Client: An arginine on a target helix sits amid the site I want to cover. The target is 2-amino-4-hydroxy-6-hydroxymethyldihydropteridine pyrophosphokinase: MVSTDRAFVGLGSNLDLPERQIGIALRALSGLPGTRVLRSSSLYRTPPWGDTDQPEFINAVAWLETRLEPSALLEALLGIELLMGRVRTRRYGPRVIDLDLLMWGDKVVDSPRLVLPHPRMHERAFVMWPLAEIAPDLVLGAWGRAAEIAEALPGEGIVRLPADG

My starting minibinder has 63 residues: SDEEREEFEERLEDARDAYLDELGEGYDESEGGEFDEEFREDSRRSQDRFLDSLREIYEEFFA

Backbone model:
Amino acid sequence: MVSTDRAFVGLGSNLDLPERQIGIALRALSGLPGTRVLRSSSLYRTPPWGDTDQPEFINAVAWLETRLEPSALLEALLGIELLMGRVRTRRYGPRVIDLDLLMWGDKVVDSPRLVLPHPRMHERAFVMWPLAEIAPDLVLGAWGRAAEIAEALPGEGIVRLPADG
Amino acid sequence: SDEEREEFEERLEDARDAYLDELGEGYDESEGGEFDEEFREDSRRSQDRFLDSLREIYEEFFA
Repeated sequence: MVSTDRAFVGLGSNLDLPERQIGIALRALSGLPGTRVLRSSSLYRTPPWGDTDQPEFINAVAWLETRLEPSALLEALLGIELLMGRVRTRRYGPRVIDLDLLMWGDKVVDSPRLVLPHPRMHERAFVMWPLAEIAPDLVLGAWGRAAEIAEALPGEGIVRLPADG
Repeated sequence: SDEEREEFEERLEDARDAYLDELGEGYDESEGGEFDEEFREDSRRSQDRFLDSLREIYEEFFA
């Protein structure tokens, strides 16, 4: 059986200029060996849960084509997070980007270090709304189609941002 | 020495910052979301330059 080489990655940032951080991450993903970004969703602005003192998040989902095995792709994502985690101009030292491996082809992985499909993605509007935008017919195991899952999630306060108007 | 370690870390951080700046500029120029051959080639070239910089730094301090 030939496994598909499509992968889906969730992206999130809530540090200064988070839209640019998402863009930097997409470029970094495009540079990975055997990997390219086929599509990315719009950016979504997501309010902080229960607290207006935190910056809002910017979220997106990227659809990749890759020859990297699931564990190798996970390691690459962690590397990008670490690389971006200390922006010299800020001197704050926290991670500026979160990258989550959501799915890798049709593979089901259940190990201590990696669970695919991501076990919580179906519960998260900030993942499912962007994912449904670019892959509405994607089937997520027993949970159903991305479009149907996203439609059922409340997503209060989540706003799809226009690319340019 | 402590001075050599500090210089090494600064060189690594400068290389990283230059790479991240290139990635940000490249994405802005692509109008965000265009993932054509030029975008991929630019991304790979930026990564190659970064890796070359790291190799040169390590060779300077540990070769």

Consultant: That arginine is the target's R27. Every structure and binding effect here is a computational judgment of a predicted interface, not a measurement.

Client: In the first trial, does G32I leave the target bound more firmly than the starting design does?

Consultant: No, less firmly, by prediction. The binder's loop glycine has no steady target contact, and with isoleucine the binder cannot be placed reliably, so contacts don't explain the loss.

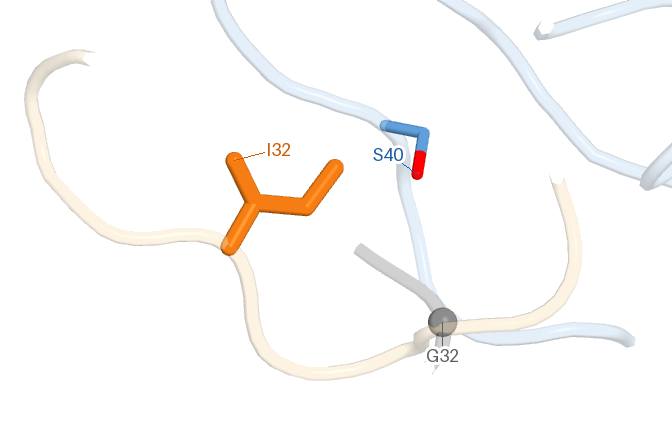
G32I overlaid on the earlier pose near target S40, with the old residue gray, the new orange and the target blue. Each close-up shows one of several predicted models, with close polar atoms joined by dashes; the description keeps to bonds found in a majority of the models.

Client: Does L20Y+F35L+F39I make the binder less effective?

Consultant: Yes, it is predicted to be less effective. Binder L20 lies against target L83 and M84, F35 against strand residues V37, R39 and S40, and F39 against R27 and S30. The variant has no dependable pose. Losing two rings may leave gaps, or tyrosine may crowd its site.

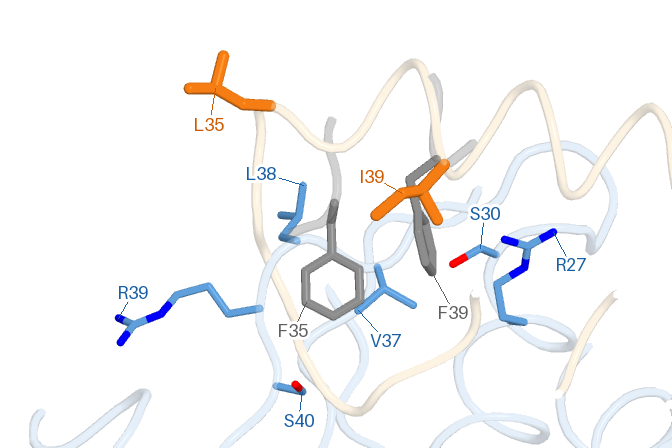
F35L+F39I overlaid on the earlier pose, with target R27, S30 and V37 to S40.

Client: Could you check whether E31G+E34T+Q47Y gives the target a stronger partner?

Consultant: Yes, a far stronger predicted partner, and all three carry forward. On the binder's second helix, Q47 only grazes target G31 and L32, whereas tyrosine rests on G31 and P33, plausibly a good surface for a flat ring. In the binder's loop, G31 brushes target D164 and T34 makes no steady contact. No replacement earns the credit alone.

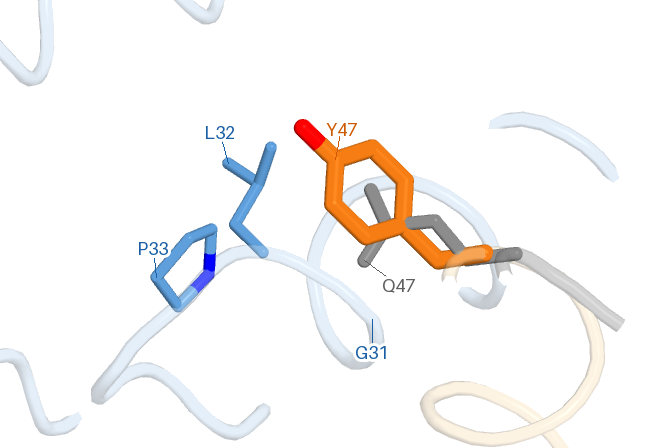
Q47Y with target G31, L32 and P33.

Client: Is the target held more firmly with L23V+G31Y+S43N than by the best design so far?

Consultant: No, far less firmly in the prediction, which leaves the pose uncertain. Binder L23 nestles against target I24, R27 and A28, and S43 against R27 and S30. Valine may fall short, asparagine may crowd, and tyrosine may restrict the loop.

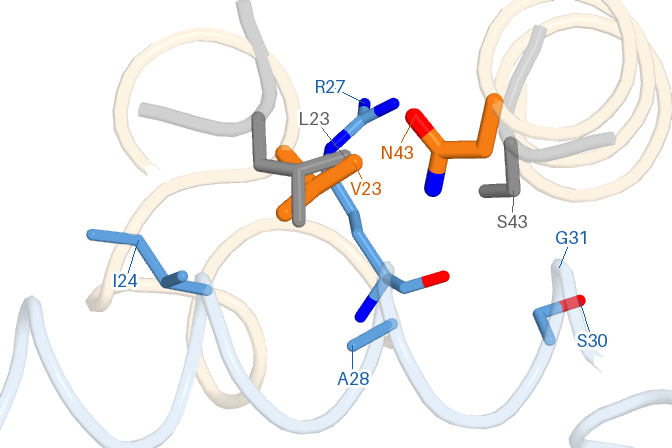
L23V+S43N overlaid on the earlier pose, with target I24, R27, A28 and S30.

Client: Does Y19F+F35Y+R40Y weaken binding?

Consultant: Yes, predicted binding is weaker. Binder F19 keeps the contact with target L83, Y35 adds a hydrogen bond to S40, and Y40 adds one to V37's backbone. However, position 35 loses target L26 and L38, and binder Y47 loses P33. The new bonds apparently don't repay the lost packing.

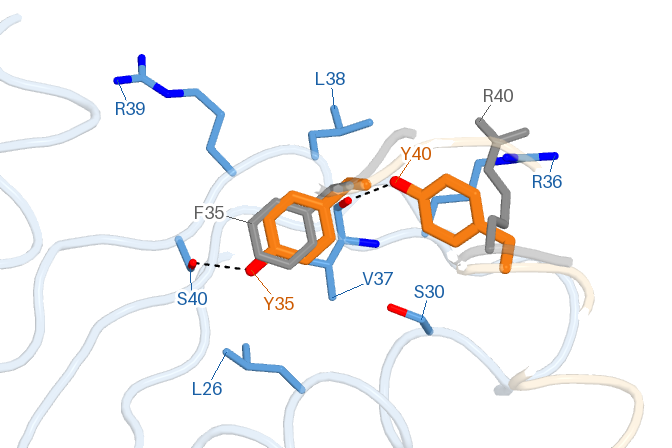
F35Y+R40Y with target L26, S30 and R36 to S40.

Client: Would L23V+D28L+F50L make a stronger partner?

Consultant: No, a far weaker one is predicted, with no trustworthy placement. Binder L23 shortens again, D28 loses the charge that pairs with target R20, and F50 loses the ring lying on target L83. Any of these could contribute.

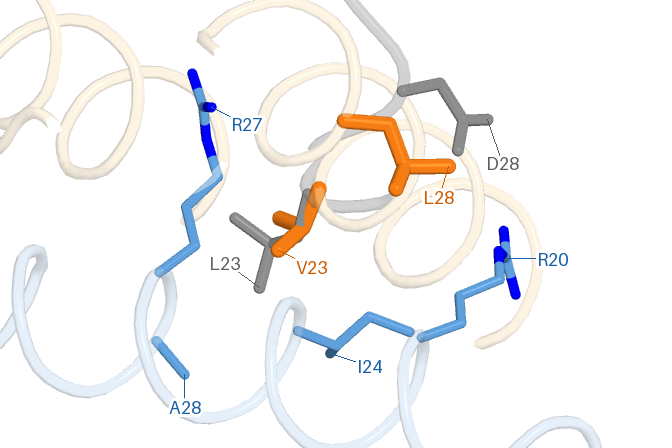
L23V+D28L with target R20, I24, R27 and A28.

Client: I'm curious whether G24D+G26E+Y27H tightens the hold.

Consultant: No, the modelled hold is far looser and the pose unresolved. Binder G24 skims target R20 and I24, G26 hydrogen-bonds through its backbone to R27, and Y27 covers R20 and G23. Acids may fit poorly here despite the nearby arginines, and histidine offers less surface.

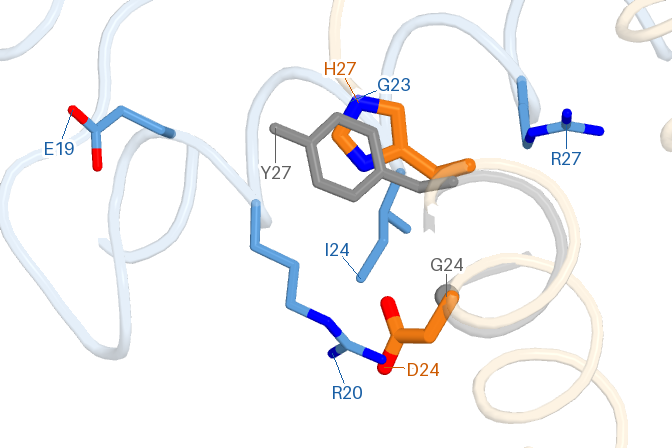
G24D+Y27H overlaid on the earlier pose, with target R20, G23, I24 and R27.

Client: Does R44H alone render the binder less effective?

Consultant: Yes, far less effective, as computed. Both side chains touch target G31, and histidine adds a hydrogen bond to its backbone. Elsewhere, binder G26 loses its bond to target R27, though that hardly explains so large a drop.

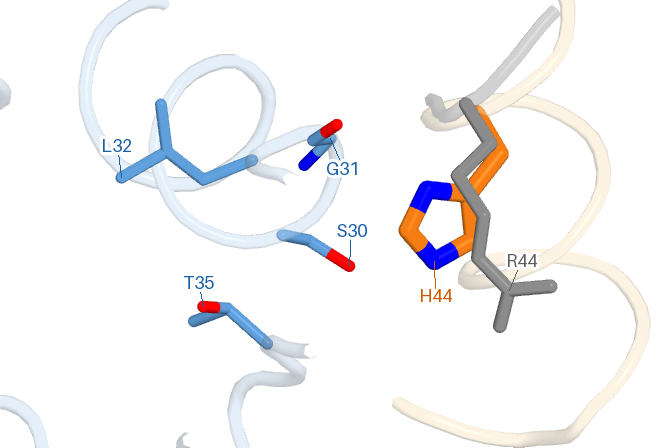
R44H with target S30, G31, L32 and T35.

Client: Does the target get a stronger partner from G26L+R40A+D52E?

Consultant: Yes, a stronger one is expected, and it becomes the best design so far. Binder L26 trades a backbone hydrogen bond for packing against target R27. A40 still touches target R36 but removes a positive charge beside it, which probably eases repulsion. Position 52 has no steady contact either way. Their shares cannot be separated.

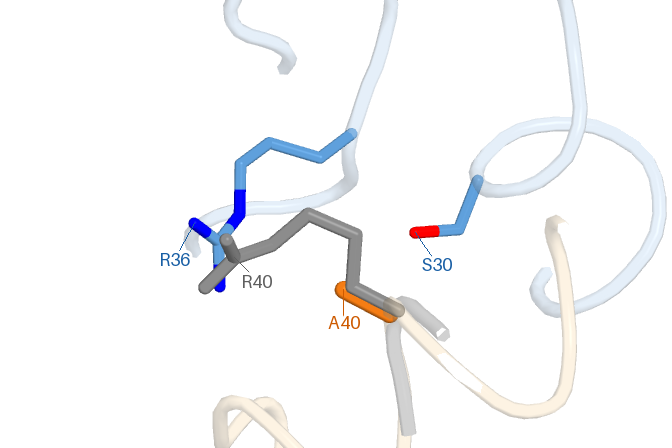
R40A with target S30 and R36.

Client: Does F39L+S43V+F50L leave the target more firmly bound?

Consultant: No, far less firmly, by prediction. Binder F39 covers target L26, R27 and S30, while leucine scarcely reaches R27. Binder V43 loses target S30, and L50 loses L83. Being hydrophobic seems insufficient without the shape and reach.

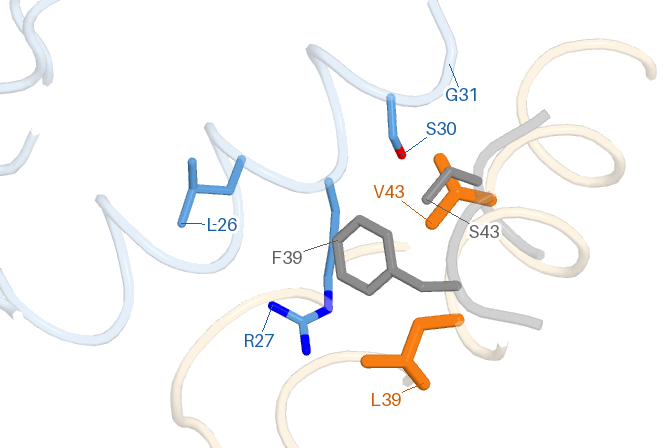
F39L+S43V with target L26, R27, S30 and G31.

Client: Is the binder less effective with R16L+A40T+F50L?

Consultant: No, predicted binding is about equal, so these aren't kept. Binder L16 retains target L83 and adds R86, and T40 hydrogen-bonds to target S30. Meanwhile L50 loses L83, and binder E37 loses its salt bridge to R36. Gains may offset losses, so F50 looks dispensable in this combination.

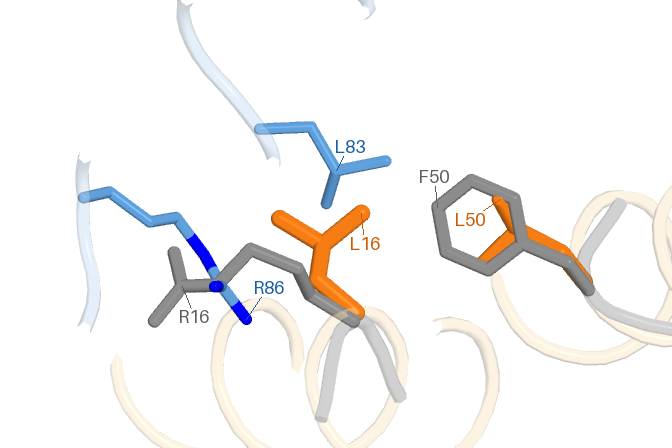
R16L+F50L with target L83 and R86.

Client: Could you check whether L20Y+Y27K+Y47L makes a stronger partner?

Consultant: No, a far weaker predicted one, without a settled pose. Binder Y20 may crowd target L83 and M84, K27 would bring positive charge near target R20, and L47 removes the ring over target G31 and P33.

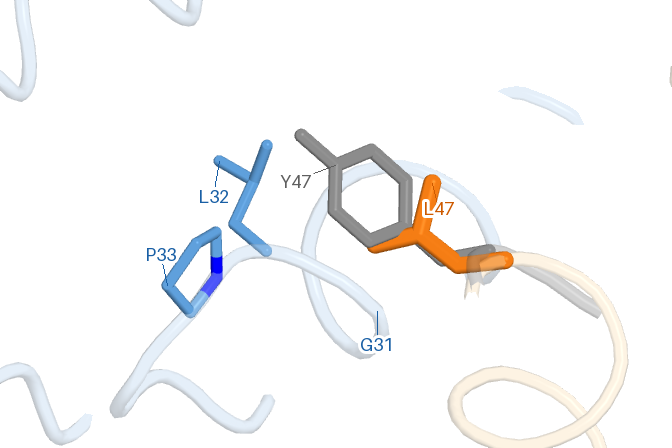
Y47L overlaid on the earlier pose, with target G31, L32 and P33.

Client: Would Y19L+D28Y+E37D grip the target more firmly?

Consultant: No, the computed grip is far weaker and the placement unreliable. Binder Y19 gives up its ring against target L83. D28Y removes the acid paired with target R20, and E37D shortens the one paired with R36, so both salt bridges may suffer.

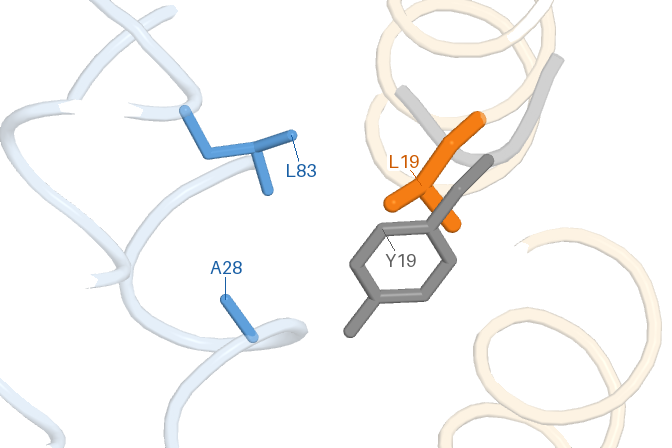
Y19L with target A28 and L83.

Client: Does F39L+D42S+S43T reduce effectiveness?

Consultant: Yes, greatly, in a prediction that yields no clear pose. All three binder positions border target R27, though D42 only just. This is another loss involving a smaller residue at 39 and a branched one at 43, suggesting a close fit there.

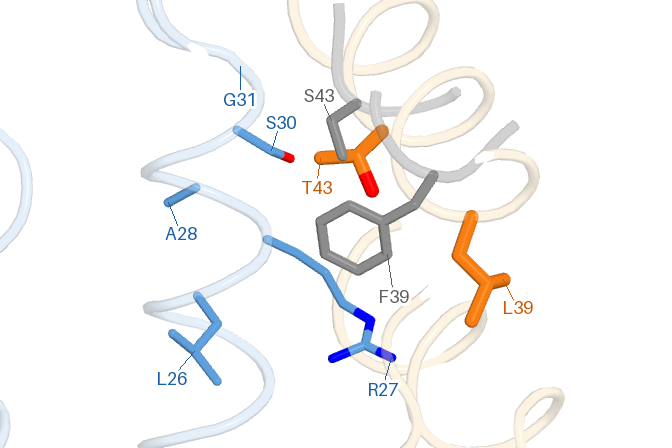
F39L+S43T with target L26, R27, A28 and S30.

Client: Does G32I, now on the best design so far, give a stronger partner?

Consultant: Yes, a stronger predicted partner, and it is kept. Where glycine has no steady contact, isoleucine meets the hydrophobic target residues L26 and L43, and binder G31 gains a backbone hydrogen bond to R27. The same replacement hurts the starting design, so context matters. Perhaps the neighboring E31G lets the loop turn toward the target.

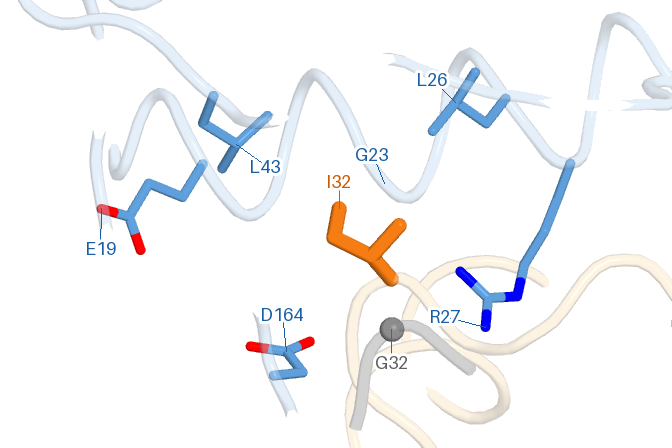
G32I with target G23, L26, R27 and L43.

Client: Is the target bound more firmly with L20R+Y27K+I32L?

Consultant: No, far less firmly as modelled, with the pose in doubt. The binder's new arginine would put charge against hydrophobic target L83 and M84, and its lysine may repel target R20. Leucine's own effect at 32 is unknown.

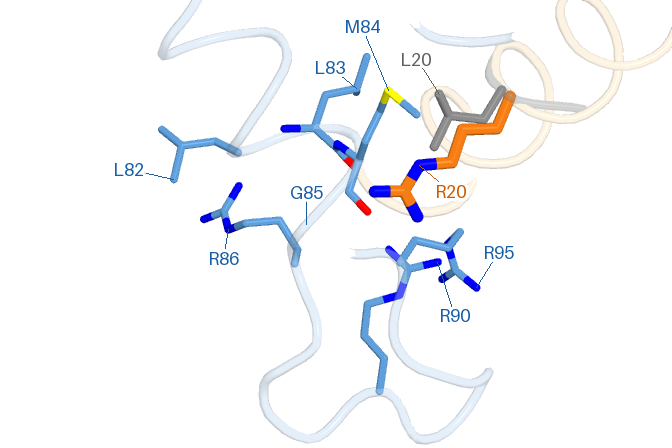
L20R overlaid on the earlier pose, with target L83, M84, R86 and R90.

Client: Does D17Y+F35M+D36W make binding less effective?

Consultant: Yes, far less effective, by prediction. Two binder positions gain contacts: Y17 reaches target V87, and W36 spreads over L26, R27, S30, V37, R39 and S40. But M35 leaves the strand, and binder F39, S43 and Y47 lose target S30, R27 and G31 respectively. Tryptophan may wedge the second helix away.

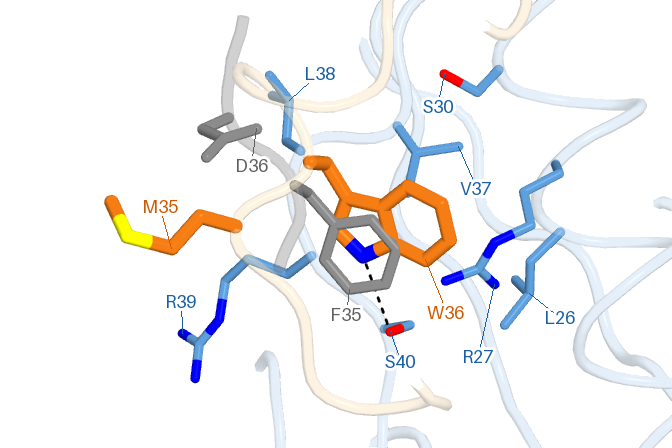
F35M+D36W with target L26, R27, S30 and V37 to S40.

Client: Which design comes out best overall?

Consultant: The one with G26L+E31G+G32I+E34T+R40A+Q47Y+D52E. It has a confidently modelled interface and is predicted to bind far better than the start: SDEEREEFEERLEDARDAYLDELGELYDESGIGTFDEEFAEDSRRSYDRFLESLREIYEEFFA

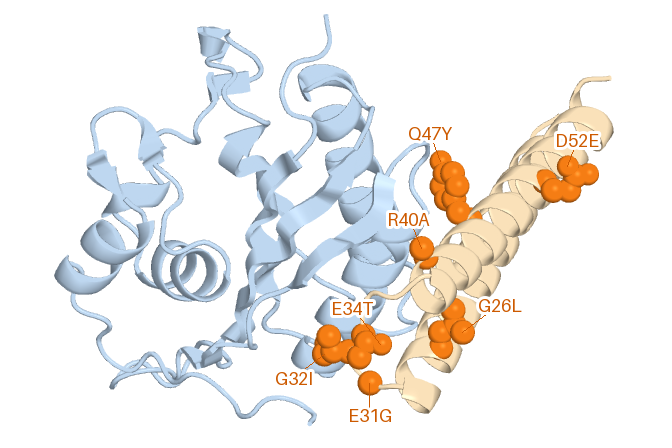
The final complex, with the target pale blue, the binder pale orange and changed side chains as orange spheres.

Client: What does this target want from a binder?

Consultant: The predictions favor close packing around target R27, supplied by binder L23, L26, aromatic F39 and small S43. Around that center, they favor Y19 and L20 on the target's L83 patch, Y27 over R20 and G23, F35 on the strand, and Y47 over G31 and P33. Binder I32 helps in the later design, which has glycine beside it. The binder's acids D28 and E37 pair with target R20 and R36, with a small neutral residue at 40.

They disfavor combinations that shrink binder 23, 35 or 39, enlarge 20 or 43, remove the acid at 28, or put lysine at 27, and they disfavor histidine at 44 by itself. Most of these preferences are inferred from grouped replacements, and an added hydrogen bond is no guarantee of better predicted binding.